# Shaping a nanobody against a DUF1292 protein

The target is a DUF1292 domain-containing protein from Desulfobacterales.

Target sequence: MELDQTMEAYGFKISSSCSGFEWYVKEVEYKGNDAFVTITADDELHLPESVDEPVVVNITDHNSGNELETPQRFESLKSYLDTLNPPS

Starting nanobody, numbered sequentially along the chain: QVQLQESGGGSVQAGGSLRLSCVASGSSFKPRIMDWYRQAPGKQRELVAGINRNGRAIYGDFVKGRFTISRDNAKNTVYLQMDSLKPEDTAVYYCAADPFGGSPYGYDYWGHGTQVTVSS

Co-folded model of the target and the binder:
């Protein structure tokens, strides 16, 4: 799927729970700590279906799982991706 | 090591209420997702409710507003408030946690279960 391939190019993988929660996840460094960035659709339950869809972005500590920031909503996945370095 | 400990199960008359708790131990472990499942004898295990760290919840269809999942991140504890209990809610209730939402090699962490028995 092209969206999934785009997200992979930005370093994201798909992950999910048995209860039906789904997200994109990427390992990052955040304020000197190893962290995970996660992205869901606005409902925080499903993957976004397109780059135009609103998303929620979480940053959590790699070791503890604690939220390092309050979840941030972006008006579109594209607007979030535009804040990142281009894919290599 | 991560451990999940359920409590609050027991016997209750139909129409009654119970509150289940599940604490995740292992001081650096802060699961992203915590769930409740149940399994009655001779039936498949089914999702009761799940909740993420932000408090967003999903419920199994049979719940129909009777149960409420909630979470205290400071205590690493998830709760299941069960109201208007029916005999068909009789089951072993399991807590489960998923720190990363399913790794190719990963397994969800599971508790040992707590029995809930609802008599007519």
């Amino acid at each position: 799927m092209e969206l999934d391939q785009t997200m992979e190019a930005y370093g994201f993988k798909i992950s999910s729970s048995c209860s039906g929660f789904e997200w994109y996840v990427k390992e990052v460094e955040y304020k000197g700590n190893d962290a995970f960035v996660t992205i869901t659709a606005d409902d925080e339950l499903h993957l976004p279906e397109s780059v135009d869809e609103p998303v929620v972005v979480n940053i959590t500590d790699h070791n503890s799982g604690n939220e390092l920031e309050t979840p941030q909503r972006f008006e579109s996945l594209k607007s979030y991706l535009d804040t990142l370095n281009p894919p290599s | 090591q991560v451990q999940l400990q359920e409590s609050g199960g027991g016997s209750v008359q139909a129409g009654g209420s119970l509150r289940l708790s599940c604490v995740a131990s292992g001081s650096s472990f802060k699961p992203r997702i915590m769930d409740w499942y149940r399994q009655a004898p001779g039936k498949q295990r089914e999702l009761v409710a799940g909740i993420n760290r932000n408090g967003r919840a999903i419920y199994g269809d049979f719940v129909k507003g009777r149960f409420t999942i909630s979470r205290d991140n400071a205590k690493n504890t998830v709760y299941l408030q069960m109201d208007s209990l029916k005999p068909e809610d009789t089951a072993v209730y399991y807590c489960a946690a998923d720190p990363f939402g399913g790794s190719p090699y990963g397994y969800d962490y599971w508790g040992h279960g707590t029995q809930v028995t609802v008599s007519s």

All structures and outcomes here are predicted rather than measured, and real binding may differ.

## 1. G101A

The starting design, our current lead, has no reliably placed interface. Does G101A, which adds a methyl group in the binder's CDR3, improve predicted binding?

No, the two are on a par. The candidate has no settled position on the target either, and we keep glycine.

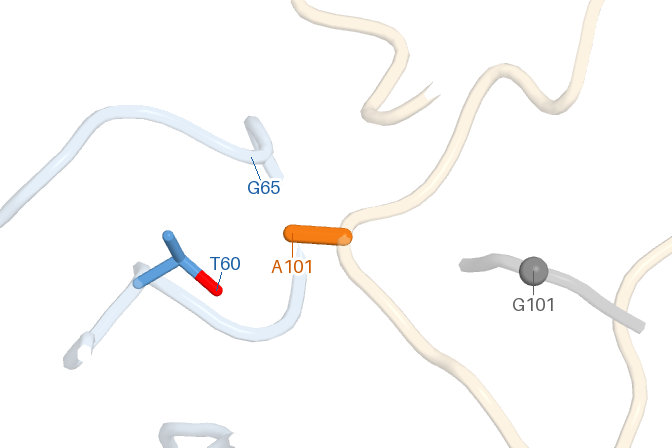
Binder G101A near target T60 and G65, with the old binder overlaid on the new pose, the old side chain gray, the new one orange and target residues blue. In every panel, a dashed line is a polar contact in that particular model; the text counts only contacts that most of the models share.

## 2. G50L and D108N

G50L enlarges a binder CDR2 residue and D108N removes a CDR3 charge, neither with established contacts. Is predicted binding worse or better?

Worse. Without a dependable complex, we cannot say why or which replacement is responsible.

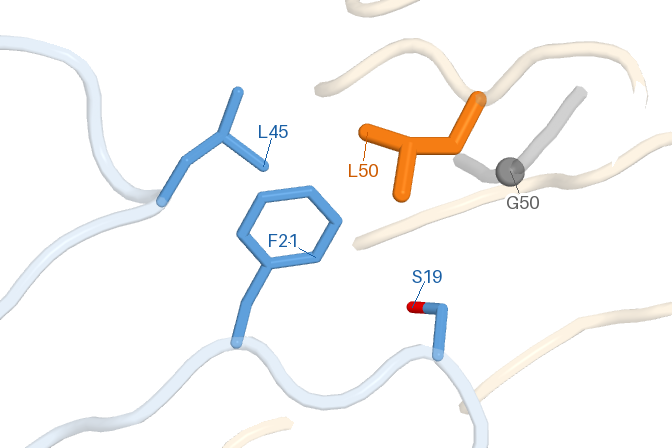
Binder G50L with target S19, F21 and L45.

## 3. F29L and I33R

In the binder's CDR1, where contacts are also undefined, F29L removes a ring and I33R adds a charge. True or false: this candidate is expected to outperform the current lead.

False, it is expected to underperform. Its placement is too uncertain to explain the decline, and the starting design stays.

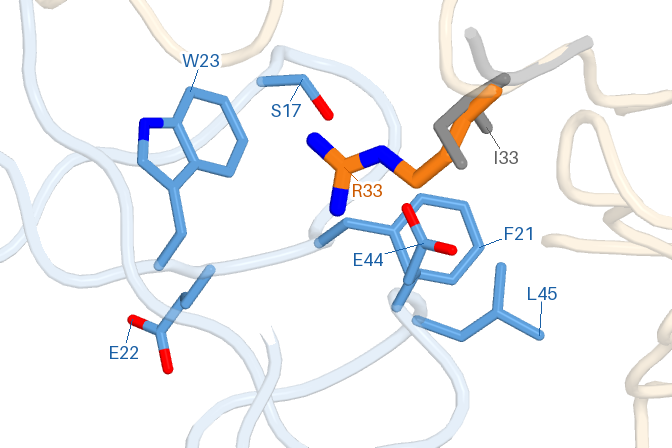
Binder I33R near target S17, F21 and W23, with the old binder overlaid on the new pose.

## 4. N54R and G106L

Neither N54 in the binder's CDR2 nor G106 in CDR3 has known contacts. Would N54R and G106L give the target a stronger partner?

Yes, a stronger one is predicted, now with a defined pose. Binder R54 forms a salt bridge with target E44 and rests against P71, while binder L106 makes no consistent contact. Charge pairing with the acidic loop plausibly anchors the binder, though the replacements are not tested separately. Both enter the current lead.

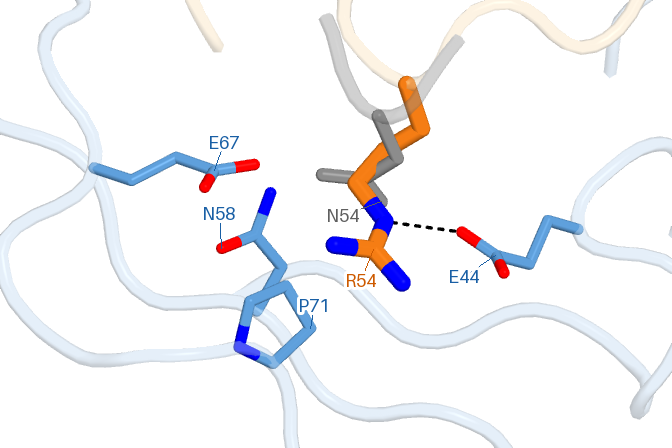
Binder N54R with target E44, N58, E67 and P71.

## 5. G50L

Binder G50 in CDR2 now grazes target S19 and F21. How would you describe the impact of G50L alone on predicted binding?

Negative, most likely. Leucine meets target F21, but the binder shifts. Binder I33 trades target S17 for L45, and binder Y37 picks up target C18, while binder L47 and N52 lose their packing on target S19 and F21, respectively. Glycine probably allows a close approach that leucine obstructs, so it stays.

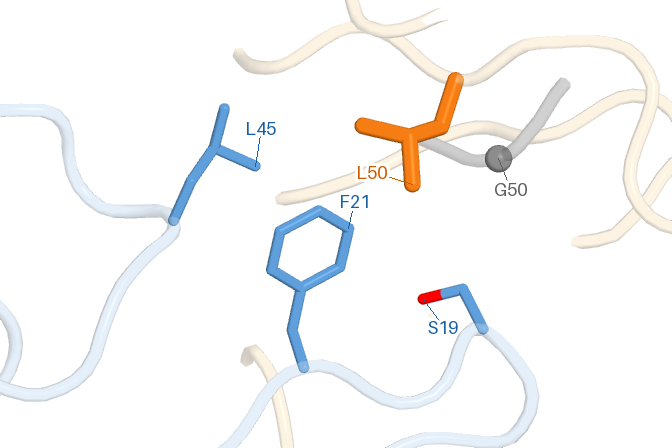
Binder G50L beside target S19, F21 and L45.

## 6. I33W and P104Q

Binder I33 in CDR1 lies against target S17 and F21, and binder P104 in CDR3 against target F36. Do I33W and P104Q improve on the current lead?

No, predicted binding declines sharply, and the pose becomes unreliable. Tryptophan may be too bulky against these strands, although losing the rigid proline could also matter.

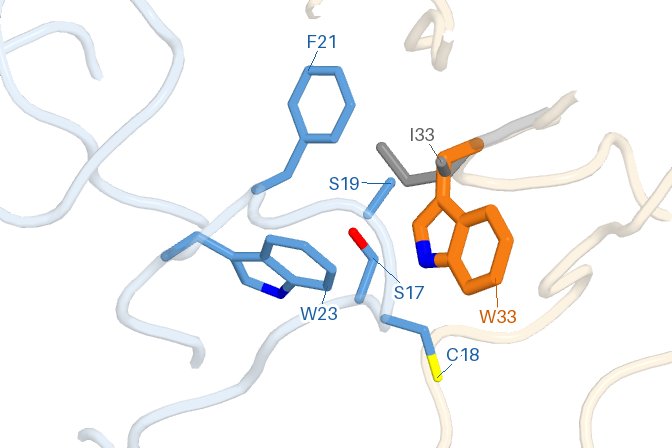
Binder I33W, overlaid on the earlier design's pose, with target S17, F21 and W23.

## 7. I51L and N52D

In CDR2, binder I51 only brushes target F21, whereas binder N52 sits against that ring and hydrogen-bonds to the backbone of target E44. Is modelled binding worse or better with I51L and N52D?

Far worse, with no trustworthy placement. Aspartate lacks asparagine's hydrogen-bond donor and brings negative charge to an acidic loop. That is a plausible cause, though I51L may contribute.

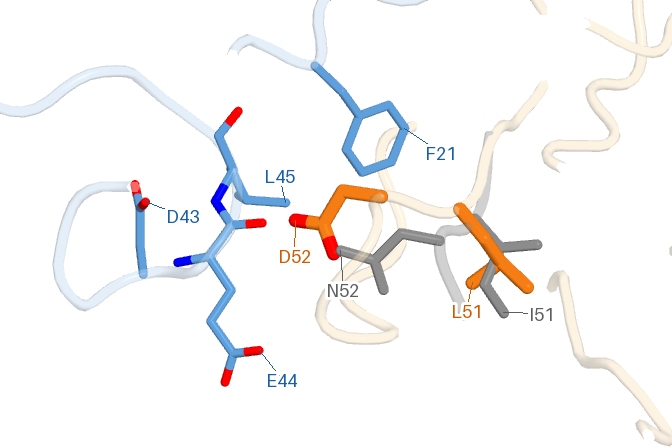
Binder I51L and N52D, overlaid on the earlier design's pose, with target F21, D43, E44 and L45.

## 8. I58F and D98W

Binder I58 in CDR2 nestles against target G20, F21 and L45, while binder D98 in CDR3 just reaches target W23. True or false: I58F with D98W would outperform the current lead.

False, it is predicted to fall far short, and it finds no clear position. Either new aromatic side chain might crowd a surface that already carries large rings.

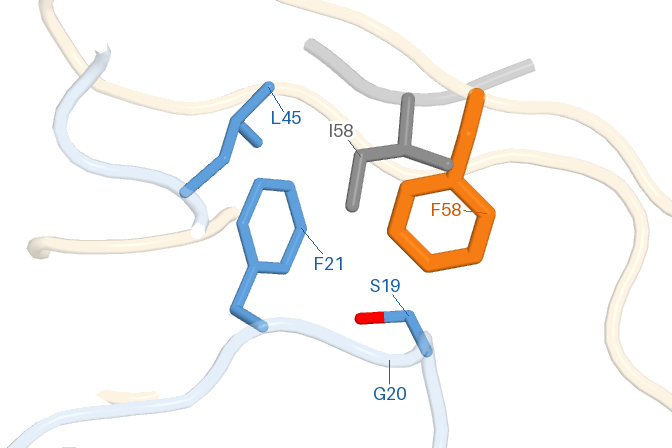
Binder I58F with target S19, G20, F21 and L45.

## 9. N52L and R56E

In CDR2, binder N52 touches target F21 and the E44 backbone. Binder R56 lies along target E44 and L45, forming a salt bridge with the glutamate. Would N52L and R56E make a stronger partner?

No, a much weaker one is predicted, without a dependable pose. Reversing the charge probably turns attraction into repulsion, and leucine's side chain cannot hydrogen-bond. We cannot separate these effects.

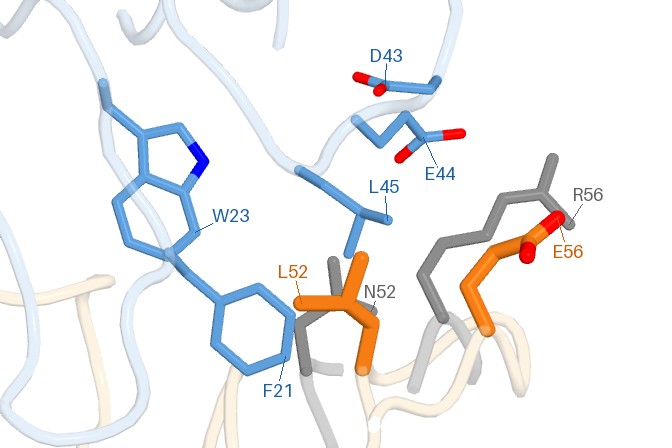
Binder N52L and R56E with target F21, D43, E44 and L45.

## 10. I33F and G102P

Binder I33 contacts target S17 and F21, and binder G102 in CDR3 skims target V25 and F36. What impact would you expect from I33F with G102P?

A negative one, most likely, and the predicted placement becomes uncertain. The ring may not fit, or proline may restrict a loop that needs to bend.

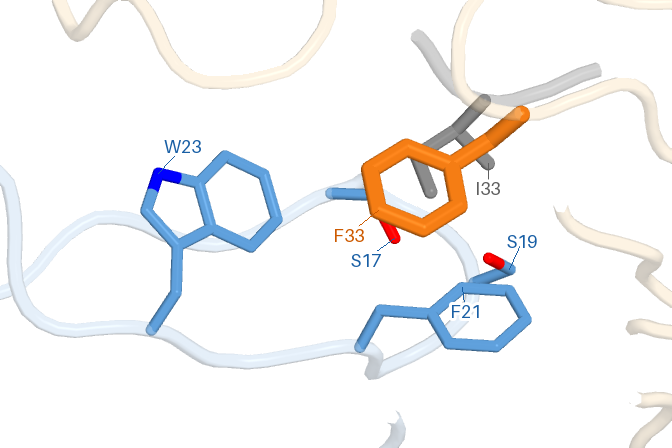
Binder I33F with target S17, S19, F21 and W23.

## 11. F29L and R32Q

In CDR1, binder F29 lightly touches target S64, and binder R32 leans on target W23. Do F29L and R32Q improve predicted binding?

No, it stays about level. Binder L29 grazes target N63 and S64, while binder Q32 has no lasting contact. The W23 contact seems dispensable in this pairing, but neither replacement is kept.

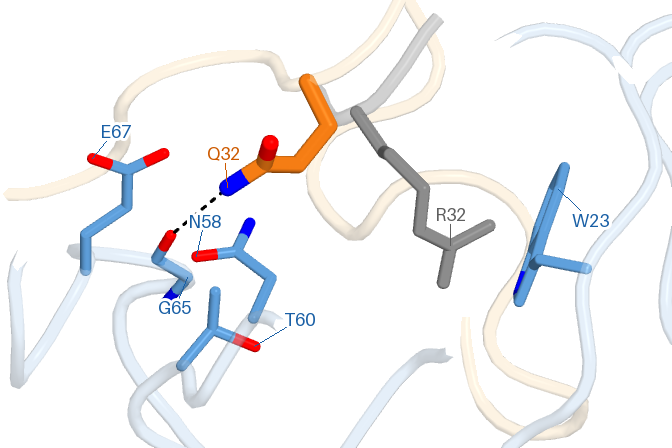
Binder R32Q with target W23, N58, T60, G65 and E67.

## 12. R32E and P104L

Binder R32 rests on target W23, and binder P104 on target F36. Is predicted binding worse or better with R32E and P104L?

Worse. Binder E32 still meets W23, but L104 loses steady contact. The pose shifts, giving binder R54 a salt bridge to target E67. Negative charge at this spot on an acidic target, or the lost proline contact, may outweigh that gain.

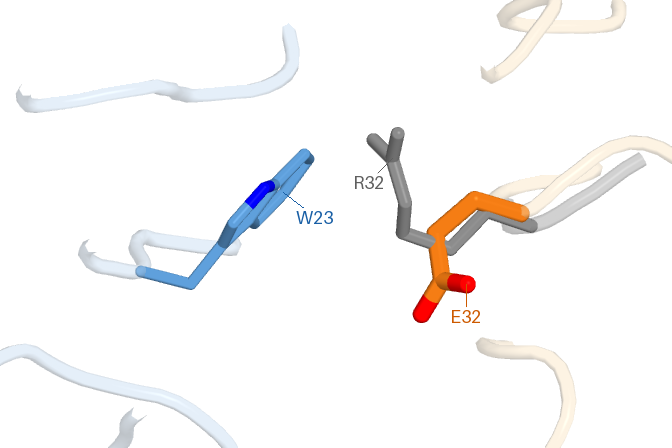
Binder R32E with target W23.

## 13. G102D

Binder G102 makes only glancing contact with target V25 and F36. True or false: G102D would outperform the current lead.

True, it is predicted to do so. Binder D102 settles against target F36, suggesting that a short side chain fills space glycine leaves empty. Even an acidic target can apparently accommodate a well-placed carboxylate. G102D joins the current lead.

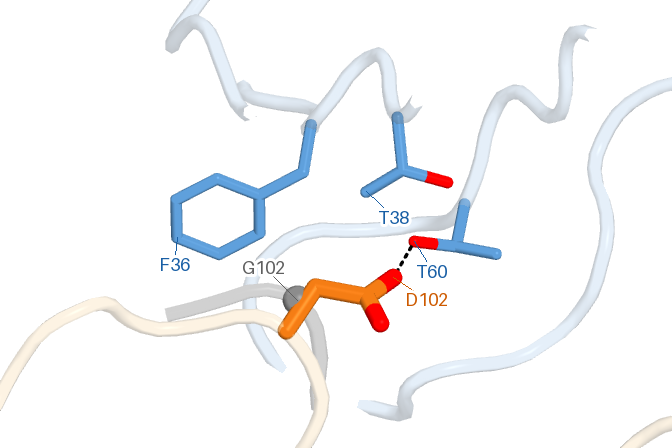
Binder G102D with target F36, T38 and T60.

## 14. I33Y

Binder I33 now fits against target S17, F21 and W23. Does I33Y give the target a stronger partner?

No, a far weaker one is predicted, with no settled pose. This time position 33 changes alone. Arginine, tryptophan and phenylalanine there also accompany declines, so the site probably suits a compact hydrophobic side chain.

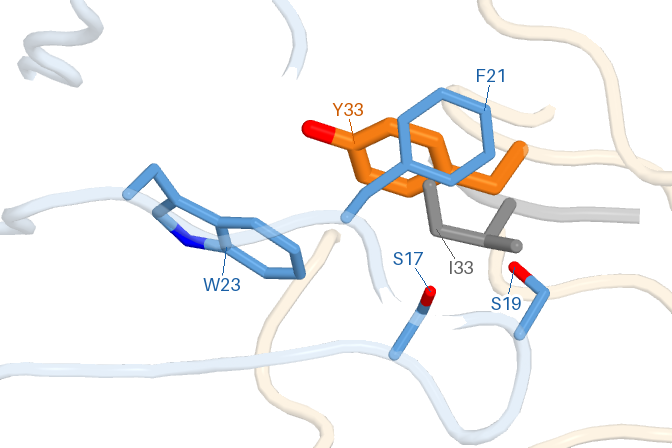
Binder I33Y with target S17, S19, F21 and W23.

## 15. K30I and F100M

Binder K30 in CDR1 shares a backbone-to-backbone hydrogen bond with target S64 and also hydrogen-bonds to N66. Binder F100 in CDR3 brushes target H62. How would you describe the impact of K30I with F100M on modelled binding?

Positive, most likely. Binder I30 keeps the backbone bond but not the bond to N66, and M100 has no stable contact. Elsewhere, binder F29 gains packing on target N63 and G65, and binder I58 on target L45. The benefit may come indirectly from better-seated loops, and neither replacement can take sole credit. Both are carried forward.

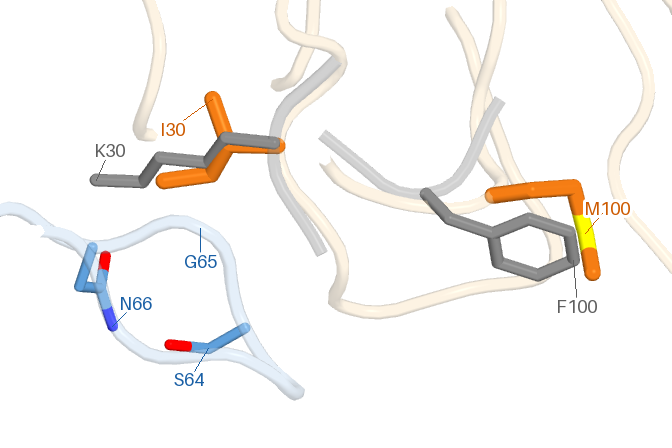
Binder K30I and F100M with target S64, G65 and N66.

## 16. R32A

Binder R32 now lies against target W23 and T38. Does trimming it with R32A improve predicted binding?

No, it declines. Alanine makes no steady contact, and the packing just gained by binder F29 and I58 disappears. Binder M100 reaches target F36 and the binder's G101 backbone bonds to target S15, without making up the loss. Since glutamine is tolerated alongside F29L and glutamate accompanies a decline, a long, non-acidic side chain may help seat CDR1.

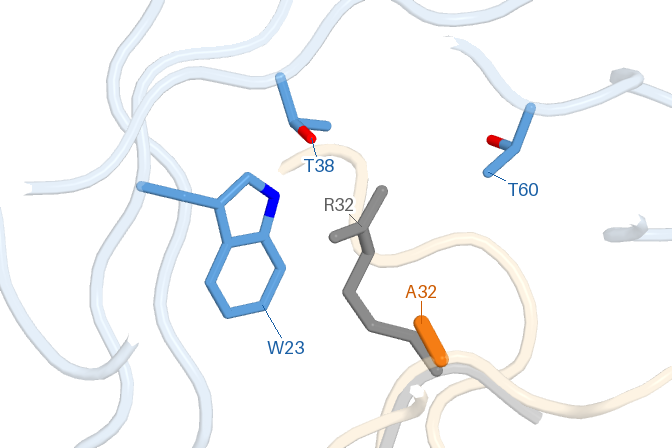
Binder R32A with target W23, T38 and T60.

## 17. F29A

Binder F29 covers the target loop at N63, S64 and G65. Is predicted binding worse or better with F29A?

Much worse. Alanine retains only S64. Binder I58 also loses target L45, and binder D102 loses a hydrogen bond that it makes to target T60 in the current lead. Hydrophobic bulk here probably steadies the wider interface, which also fits leucine's earlier tie.

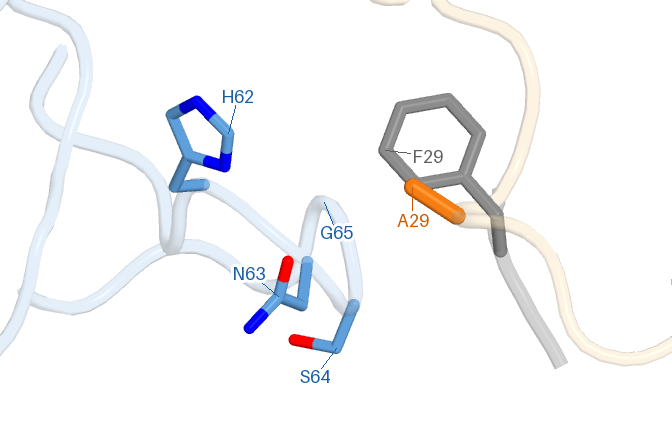
Binder F29A with target H62, N63, S64 and G65.

## 18. R54N and D102Y

Binder R54 pairs with target E44 and touches P71, while binder D102 meets target F36 and hydrogen-bonds to T60. True or false: R54N with D102Y would outperform the current lead.

False, it is predicted to do far worse. Binder N54 still contacts E44, with a hydrogen bond replacing the salt bridge. Binder Y102 spreads over target W23, V25 and F36, and the binder's G101 backbone bonds to target S15. However, CDR1 loses its packing on target N63 and G65 and its backbone bond to S64. The missing charge pair, or tyrosine tilting the binder off that loop, could be responsible. Neither replacement is kept.

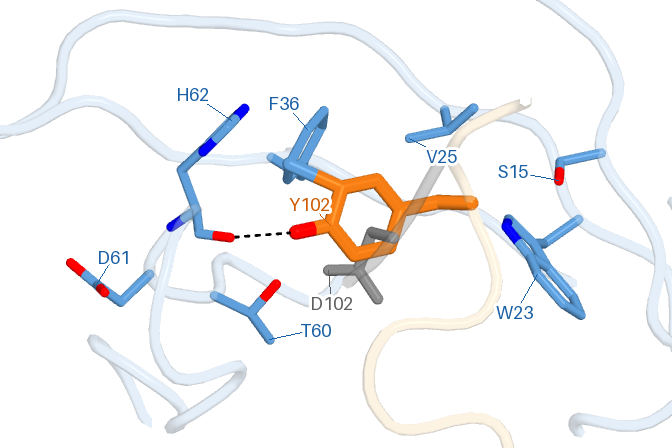
Binder D102Y with target S15, W23, V25, F36 and T60.

## What the target asks of a binder

The best design is candidate 15, which carries K30I, N54R, F100M, G102D and G106L. It is predicted to bind far better than the start, with moderate confidence in its interface.

Final sequence: QVQLQESGGGSVQAGGSLRLSCVASGSSFIPRIMDWYRQAPGKQRELVAGINRRGRAIYGDFVKGRFTISRDNAKNTVYLQMDSLKPEDTAVYYCAADPMGDSPYLYDYWGHGTQVTVSS

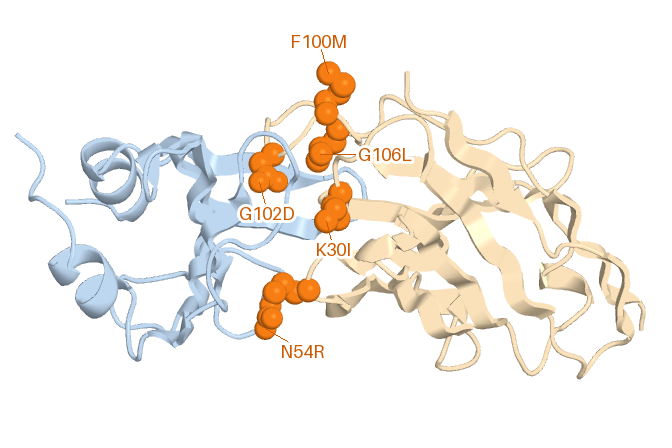
The whole final complex, with the target pale blue, the binder pale orange and side chains that differ from the start as orange spheres.

On the target's strands around F21 and W23, the predictions favor a close fit: compact hydrophobic residues at binder positions 33 and 58, glycine at 50, and a long, non-acidic side chain at 32. Binder D35 and framework L47 contact target S19, though neither is varied. At binder position 102, a short aspartate suits target F36 and T60.

Two target loops complete the site. At target E44, the favored design offers positive charge from binder R54 and R56 and a hydrogen bond from N52. Along target N63 to G65, it offers hydrophobic bulk from binder F29, with I30 and R53 hydrogen-bonding to the target's backbone.

The predictions most clearly disfavor leucine at binder position 50, tyrosine at 33, and alanine at 29 or 32. Paired replacements also caution, less firmly, against acidic residues facing target E44 and against other large rings at binder positions 33, 58, 98 and 102.